Side-chain replacements in a minibinder against a Pedobacter DUF4468 protein

The target is a DUF4468 domain-containing protein from Pedobacter.

Target sequence: MKIYLISILCLLSLRLRAQQITVGGVAQISDTKELKPLSSAEMLEKPKGLLDKSDVKYLPKDNKIYEKDGVYIGLWQVIEGITKRTLTEIQKEKVYLYNLDKTSTLVSSEIKNYSSINYLIINTQENDECYYRFNSQPHNGLYLNGFIKYKKEDKDKAAAILKDLLNNAKFKN

Starting minibinder: MRRVIRLLLEQSPDRGAKVVAILKRAKKTGVTPETREEYVEQLEKVFRGDLPDSEEVTEILRELLDAFINSVEEER

Predicted structure:
């Protein structure tokens, strides 16, 4: 085998070091932002600005939590219900419920395509806590769901993370 | 606890649909003193098994129902 062929294969191997995030049985995400995974202990012991203790307790057991530069990312799967709600129906229901909650401001609601998958994206603000909350279209009876929690001044950073995350999500067959 | 209820709604489209259906039915029929607690009980059943049976949870669900009724009047 020629030396430069071996060198090319080694360089290709080095480029395959991007973190892969597995979300249940629904999707695998190639992480290009070097998101830092948080353990359950870290989620419970983090100071104000993270998920508080009561929030962590009620996340799905197989949730994945990450942090990047003060922005927090949560990912999990959701099993599609018997009613088989469309994204438009889910959007209307969630917008309705968020508009009833006077402690939260619904900033925007839209359905966007990332890498050939449609997502409901809801942006909310609770005081100085801002969220992008997303819900994929169903794939094999599963949704890819999650949030990006950010401080108001970090909106552009959070939006870039959201776009990159969803554009690098590959749904499992 | 209010945030916990929101998290549980985010995790189940069926649960969200049931809550909205209950609230819309209450809006359509109107809420009386007799029916108010019946609607709160219906809301409690949506979360049975995932939330504790507690006065705090019941009161939050009662506030959700009341906020719905007031919101409709204020948006008109």
């Amino acid at each position: 085998m020629k030396i430069y062929l071996i060198s090319i294969l080694c360089l290709l191997s080095l480029r395959l070091r991007a973190q892969q995030i597995t979300v249940g049985g629904v999707a695998q995400i190639s992480d290009t932002k070097e998101l830092k995974p948080l353990s359950s202990a870290e989620m419970l012991e983090k100071p104000k600005g993270l998920l508080d203790k009561s929030d962590v307790k009620y996340l799905p057991k197989d949730n994945k939590i990450y942090e990047k530069d003060g922005v927090y990312i949560g990912l999990w799967q959701v099993i599609e219900g018997i009613t088989k709600r469309t994204l438009t129906e889910i959007q209307k229901e969630k917008v309705y419920l968020y508009n009833l909650d006077k402690t939260s401001t619904l900033v925007s609601s839209e359905i966007k395509n990332y890498s050939s998958i449609n997502y409901l994206i809801i942006n909310t603000q609770e005081n100085d806590e801002c969220y992008y909350r997303f819900n994929s279209q169903p794939h094999n009876g599963l949704y890819l769901n999650g949030f990006i929690k950010y401080k108001k001044e970090d909106k552009d950073k959070a939006a870039a993370i959201l776009k990159d995350l969803l554009n690098n999500a590959k749904f499992k067959n | 606890m209010r945030r916990v209820i929101r998290l549980l709604l985010e995790q189940s489209p069926d649960r969200g649909a049931k809550v909205v259906a209950i609230l819309k039915r209450a809006k359509k029929t109107g809420v009386t003193p007799e029916t108010r607690e019946e609607y709160v009980e219906q809301l409690e059943k949506v979360f049975r098994g995932d939330l504790p049976d507690s006065e705090e949870v019941t009161e939050i669900l009662r506030e959700l129902l009341d906020a719905f009724i007031n919101s409709v009047e204020e948006e008109r």

Every structure and outcome here is a computed prediction, plausible but untested by experiment.

Binder E73, in the C-terminal tail, has no lasting contact with the target. How does the mutant E73P compare with the starting design?

Result: Predicted binding is greatly reduced, and the starting design remains the incumbent. The mutant cannot be placed reliably on the target. Proline restricts the backbone, but the contacts do not explain so large an effect.

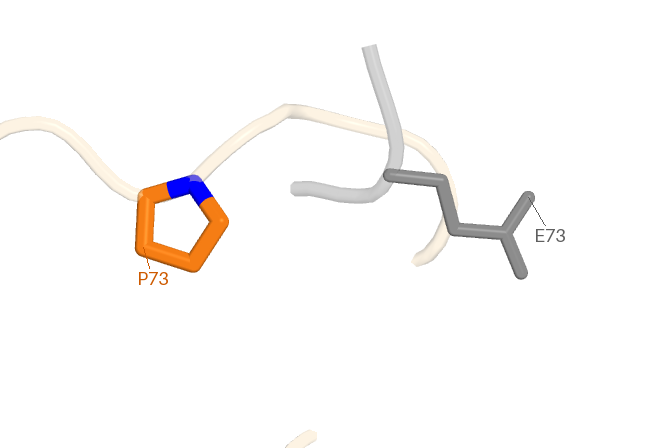
E73P is overlaid on the earlier pose, with the old side chain gray and the new orange; target residues, blue in close-ups, are too distant to appear. Here and below, any dashes link polar atoms that lie close in one sampled model; some don't hold up in repeat predictions, and the text doesn't count them.

Binder R3, in helix 1, forms salt bridges with target D52 and E129, hydrogen-bonds to Y131 and lies near the like-charged K149. What does R3Q do?

Result: Computed binding goes down sharply, so the incumbent stays. No dependable bound arrangement emerges. Neutral glutamine cannot form salt bridges, which the starting interface probably relies on.

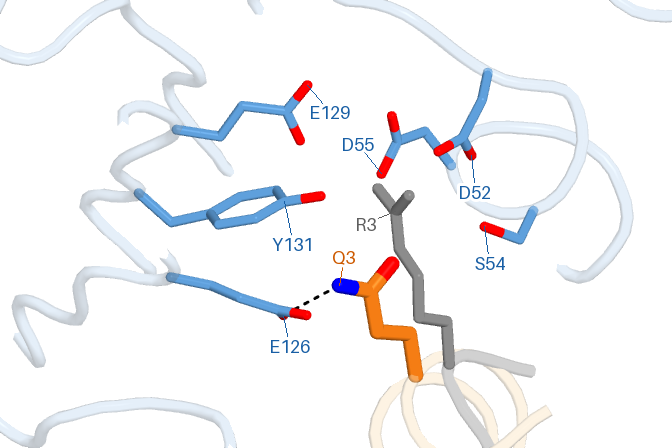
R3Q is shown with target D52, S54, D55, E126, E129 and Y131.

In binder helix 2, T29 makes no consistent target contact. What follows from T29N?

Result: The replacement is predicted to be harmful and is dropped. N29 is no more engaged than the threonine, while binder E10 gains contact with target R133. Neither observation accounts for the decline.

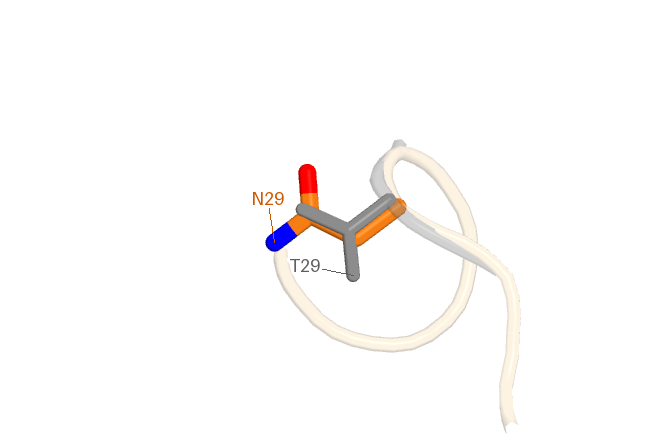
T29N is shown with the old binder overlaid on the new pose and no target residue in range.

Binder L7, in helix 1, rests against target D55, a turn from binder R3 and its salt bridges to target D52 and E129. How do R3Q and L7N fare together?

Result: This mutant far outperforms the starting design in silico and becomes the incumbent. N7 hydrogen-bonds to the backbone of target S54, D55 and K57 and lies against Y58 and L59. Q3 meets target S54 and hydrogen-bonds to R133, while binder E10 trades a hydrogen bond with target Y98 for one with W76. Since R3Q alone is harmful, L7N makes the difference, probably because its amide satisfies backbone groups that leucine cannot. Whether it needs Q3 alongside is untested.

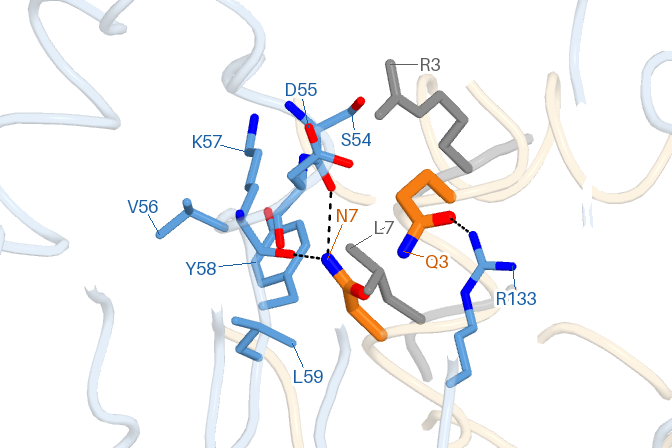
R3Q and L7N are shown with target S54 through L59 and R133.

Binder R6, in helix 1, leans on target Y98 and forms a salt bridge with D101, while binder G16, in helix 2, only grazes target E93. What comes of R6Y with G16P?

Result: Predicted binding is improved, and both replacements are carried forward. Y6 lies against target Y98 and D101 and hydrogen-bonds to the latter. P16 meets target K94, and binder A17 and V19 reach target E93 and L97. The aromatic ring may suit Y98, and proline may steady the start of helix 2, but their contributions cannot be separated.

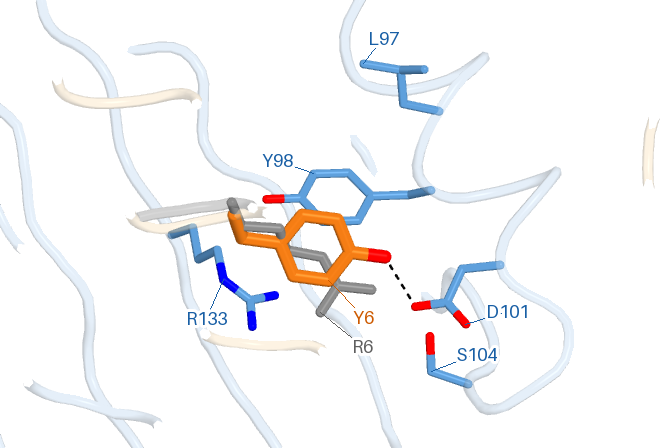
R6Y is shown with target L97, Y98, D101, S104 and R133.

Binder N7 hydrogen-bonds to the target backbone at S54, D55 and K57 and touches L59. What is the effect of N7E?

Result: The mutant is expected to be a much weaker binder, so N7 stays. E7 forms a salt bridge with target R133 but loses the backbone bonds and sits near the negative D55. Binder E10 also loses its bond to target W76. A likely cause is that glutamate brings repulsion and cannot donate hydrogen bonds as an amide does.

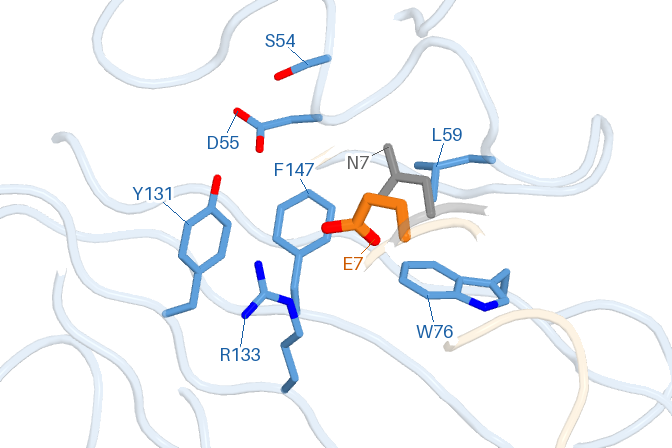
N7E is shown with target residues including S54, D55, W76 and R133.

What if the same backbone-bonding binder asparagine gives way to an aromatic ring, in N7F?

Result: Computed binding goes down, though less steeply than with glutamate, and the incumbent holds. F7 settles among target L51, D55, L59 and F147. This largely hydrophobic contact apparently does not repay the lost hydrogen bonds.

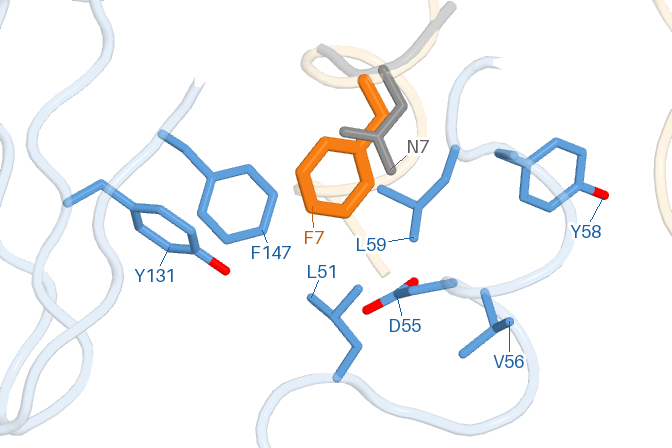
N7F is shown with target residues including L51, D55, L59 and F147.

Binder L9, in helix 1, rests on target L97, and binder E75, in the tail, brushes target L100 and K102. How does L9I with E75H perform?

Result: The pair is predicted to be very harmful and is discarded. I9 scarcely reaches target L97, H75 only skims K102, and binder E10 loses target P60 and W76. Isoleucine's branching near the backbone might shift helix 1, but either replacement could be responsible.

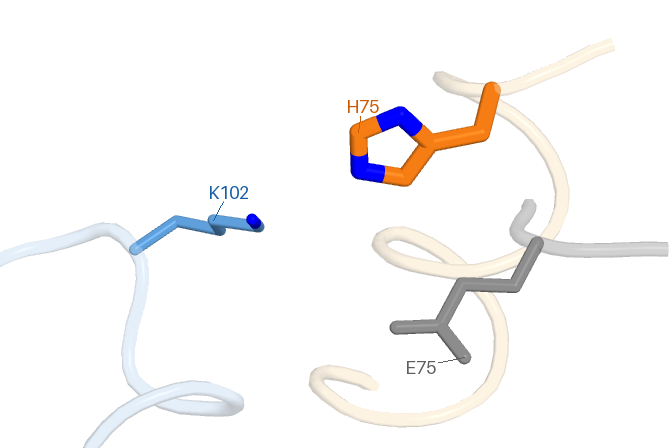
E75H is shown beside target K102, with the old binder overlaid on the new pose.

In binder helix 4, F68 sits against target L100. What happens with F68A?

Result: Computed binding goes up, making this mutant the incumbent. A68 still touches target L100, now joined by binder L64, and binder N7 regains target Y58. Some contacts lapse, including binder P16 with target K94 and binder V19 with target L97. Removing the bulky ring may let the helices seat more comfortably.

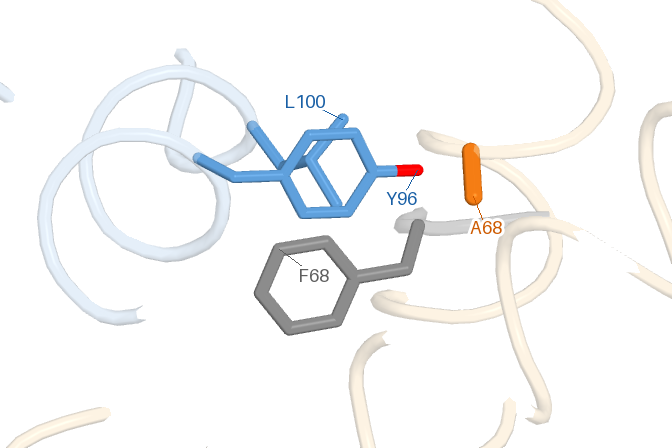
F68A is shown with target Y96 and L100, with the old binder overlaid on the new pose.

Binder V20, in helix 2, nestles against E93, Y96 and L97 of a target helix, while binder V72, in the tail, has no regular partner. What do V20L and V72P do together?

Result: The mutant underperforms in silico, and neither replacement is kept. L20 retains target E93 and Y96 but loses L97, P72 stays unengaged, and binder R2 loses its salt bridge to target D101. Leucine may fit poorly, though this pair alone cannot establish that.

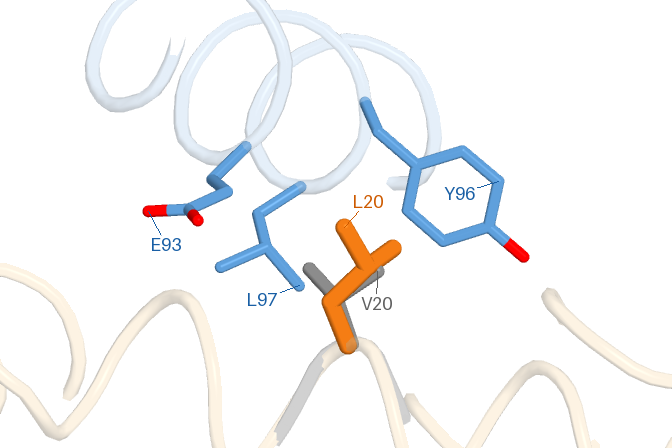
V20L is shown with target E93, Y96 and L97.

Binder E74 is another tail residue without a stable target contact. What if E74D accompanies V20L, at the valine facing target E93, Y96 and L97?

Result: Predicted binding is reduced, and the incumbent stands. D74 finds no partner, and L20 again loses target L97. Suspicion falls on the leucine common to both mutants.

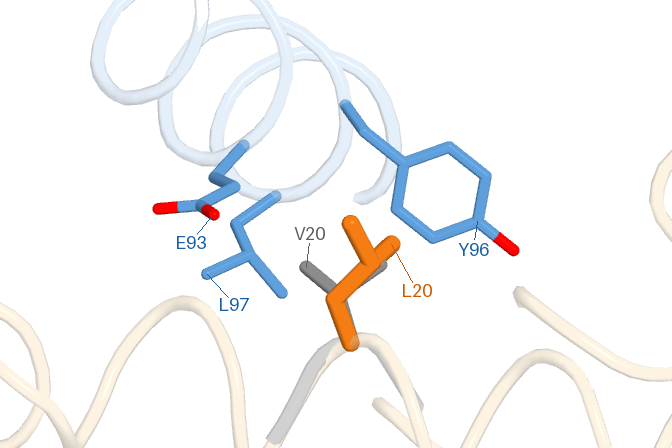
Target E93, Y96 and L97 are drawn around V20L.

Binder P13, in the loop after helix 1, lies against target V78, I79 and E80, while the binder's terminal R76 has no persistent contact. How does P13D with R76Y compare?

Result: Predicted binding is essentially unchanged, so the incumbent is retained. D13 hydrogen-bonds to target Y143 and the G81 backbone but approaches the negative E80, and Y76 remains free. The new bonds and the repulsion may roughly cancel.

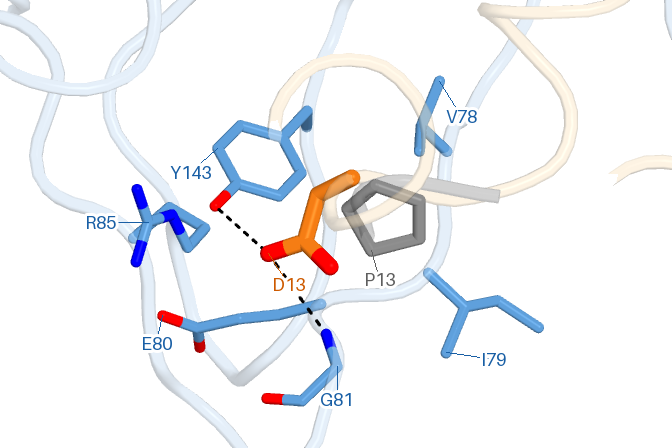
P13D is shown with target V78 through G81, R85 and Y143.

Binder loop residue S12 only just reaches target V78, and binder R76 holds nothing steadily. What follows from S12N with R76L?

Result: The pair is predicted to be harmless, but offers no clear gain and is not adopted. Neither new residue engages the target, and binder R2 exchanges its salt bridge with target D101 for a hydrogen bond to the L100 backbone. Both replaced positions seem peripheral.

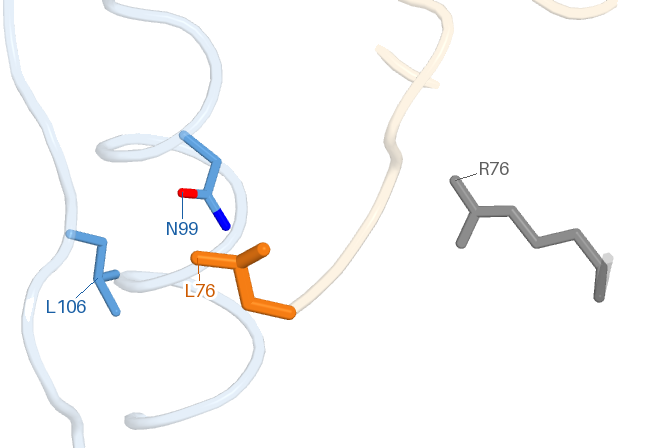
R76L is shown with target N99 and L106, with the old binder overlaid on the new pose.

With binder V20 still against target E93, Y96 and L97, what does V20L do alone?

Result: This mutant is expected to be a weaker binder, and valine stays. L20 once more loses target L97, and binder L23 and K24 come away from target Y96. Leucine is thus enough to cause a decline, perhaps because its extra length props the helices apart.

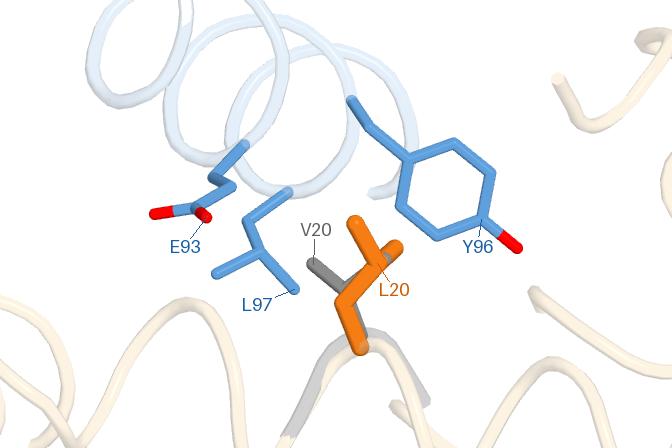
The single replacement V20L appears beside target E93, Y96 and L97.

Binder L8, in helix 1, rests on target Y58. What is the effect of L8Q?

Result: Computed binding goes down, so L8 is kept. Q8 hydrogen-bonds to the backbone of target Y58 in place of the leucine's packing. Binder N7 gains target R133 and F147 but loses its bond to S54. A nonpolar neighbour probably suits the tyrosine better and helps hold helix 1 in position.

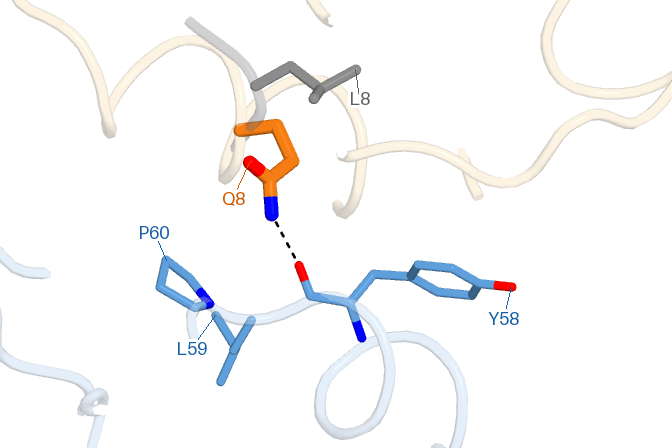
L8Q is shown with target Y58, L59 and P60.

Binder L9 now only grazes target L97, and binder P13 lies along target V78, I79 and E80. How do L9R and P13A fare together?

Result: The mutant underperforms badly in silico and is set aside. R9 has no steady partner. The backbone of A13 hydrogen-bonds to target I79 and R85, but binder Y6 and N7 lose their bonds to target D101 and D55, respectively. Gains around the loop may come at the expense of helix 1, though neither replacement can be singled out.

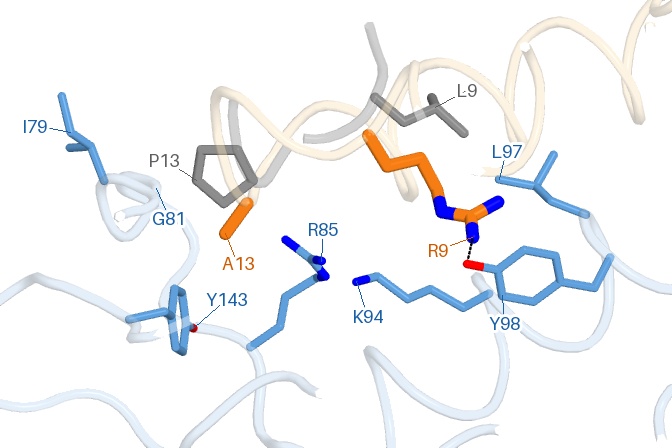
P13A and L9R are shown with target residues including I79, R85, L97 and Y143.

What happens when binder V20, in contact with target E93, Y96 and L97, is shortened by V20A?

Result: Predicted binding is about the same, and the incumbent remains. A20 touches only target Y96, while binder M1 takes over from R2 at target D101. Position 20 appears to tolerate a smaller side chain more readily than a larger one.

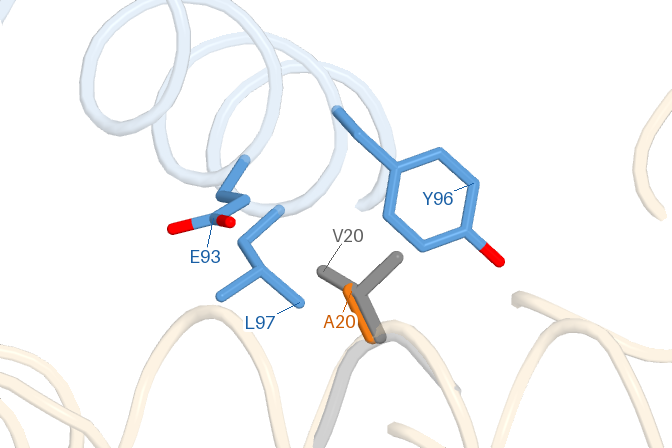
V20A is shown with target E93, Y96 and L97.

The best design overall carries R3Q, R6Y, L7N, G16P and F68A. It has a confidently modelled interface and is expected to be a far stronger binder than the starting design.

Final sequence: MRQVIYNLLEQSPDRPAKVVAILKRAKKTGVTPETREEYVEQLEKVFRGDLPDSEEVTEILRELLDAAINSVEEER

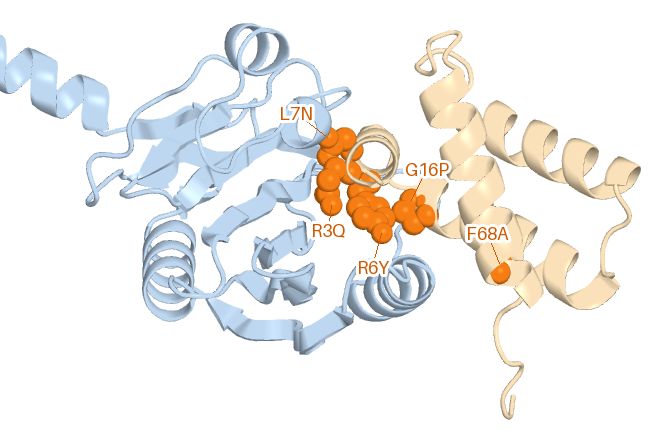
The final complex is shown with the target pale blue, the binder pale orange and the side chains that differ from the start as orange spheres.

The predictions favor an interface carried by binder helix 1. At position 7 they prefer a small neutral amide that bonds to the target backbone at S54, D55 and K57, over leucine, phenylalanine or glutamate. Position 8 does better with a nonpolar side chain against target Y58. Around these, binder Q3 bonds to target R133, binder Y6 meets target Y98 and D101, and binder E10 links target W76, K94 and N145, although the separate benefit of each is unproven.

Against the target helix spanning E93 to L100, the predictions favor compact nonpolar side chains: valine or alanine at binder position 20 and alanine at 68. They argue against leucine at 20, glutamine at 3 without asparagine at 7, and the paired replacements involving position 9. Positions away from the interface also call for care, since T29N and E73P both reduce predicted binding.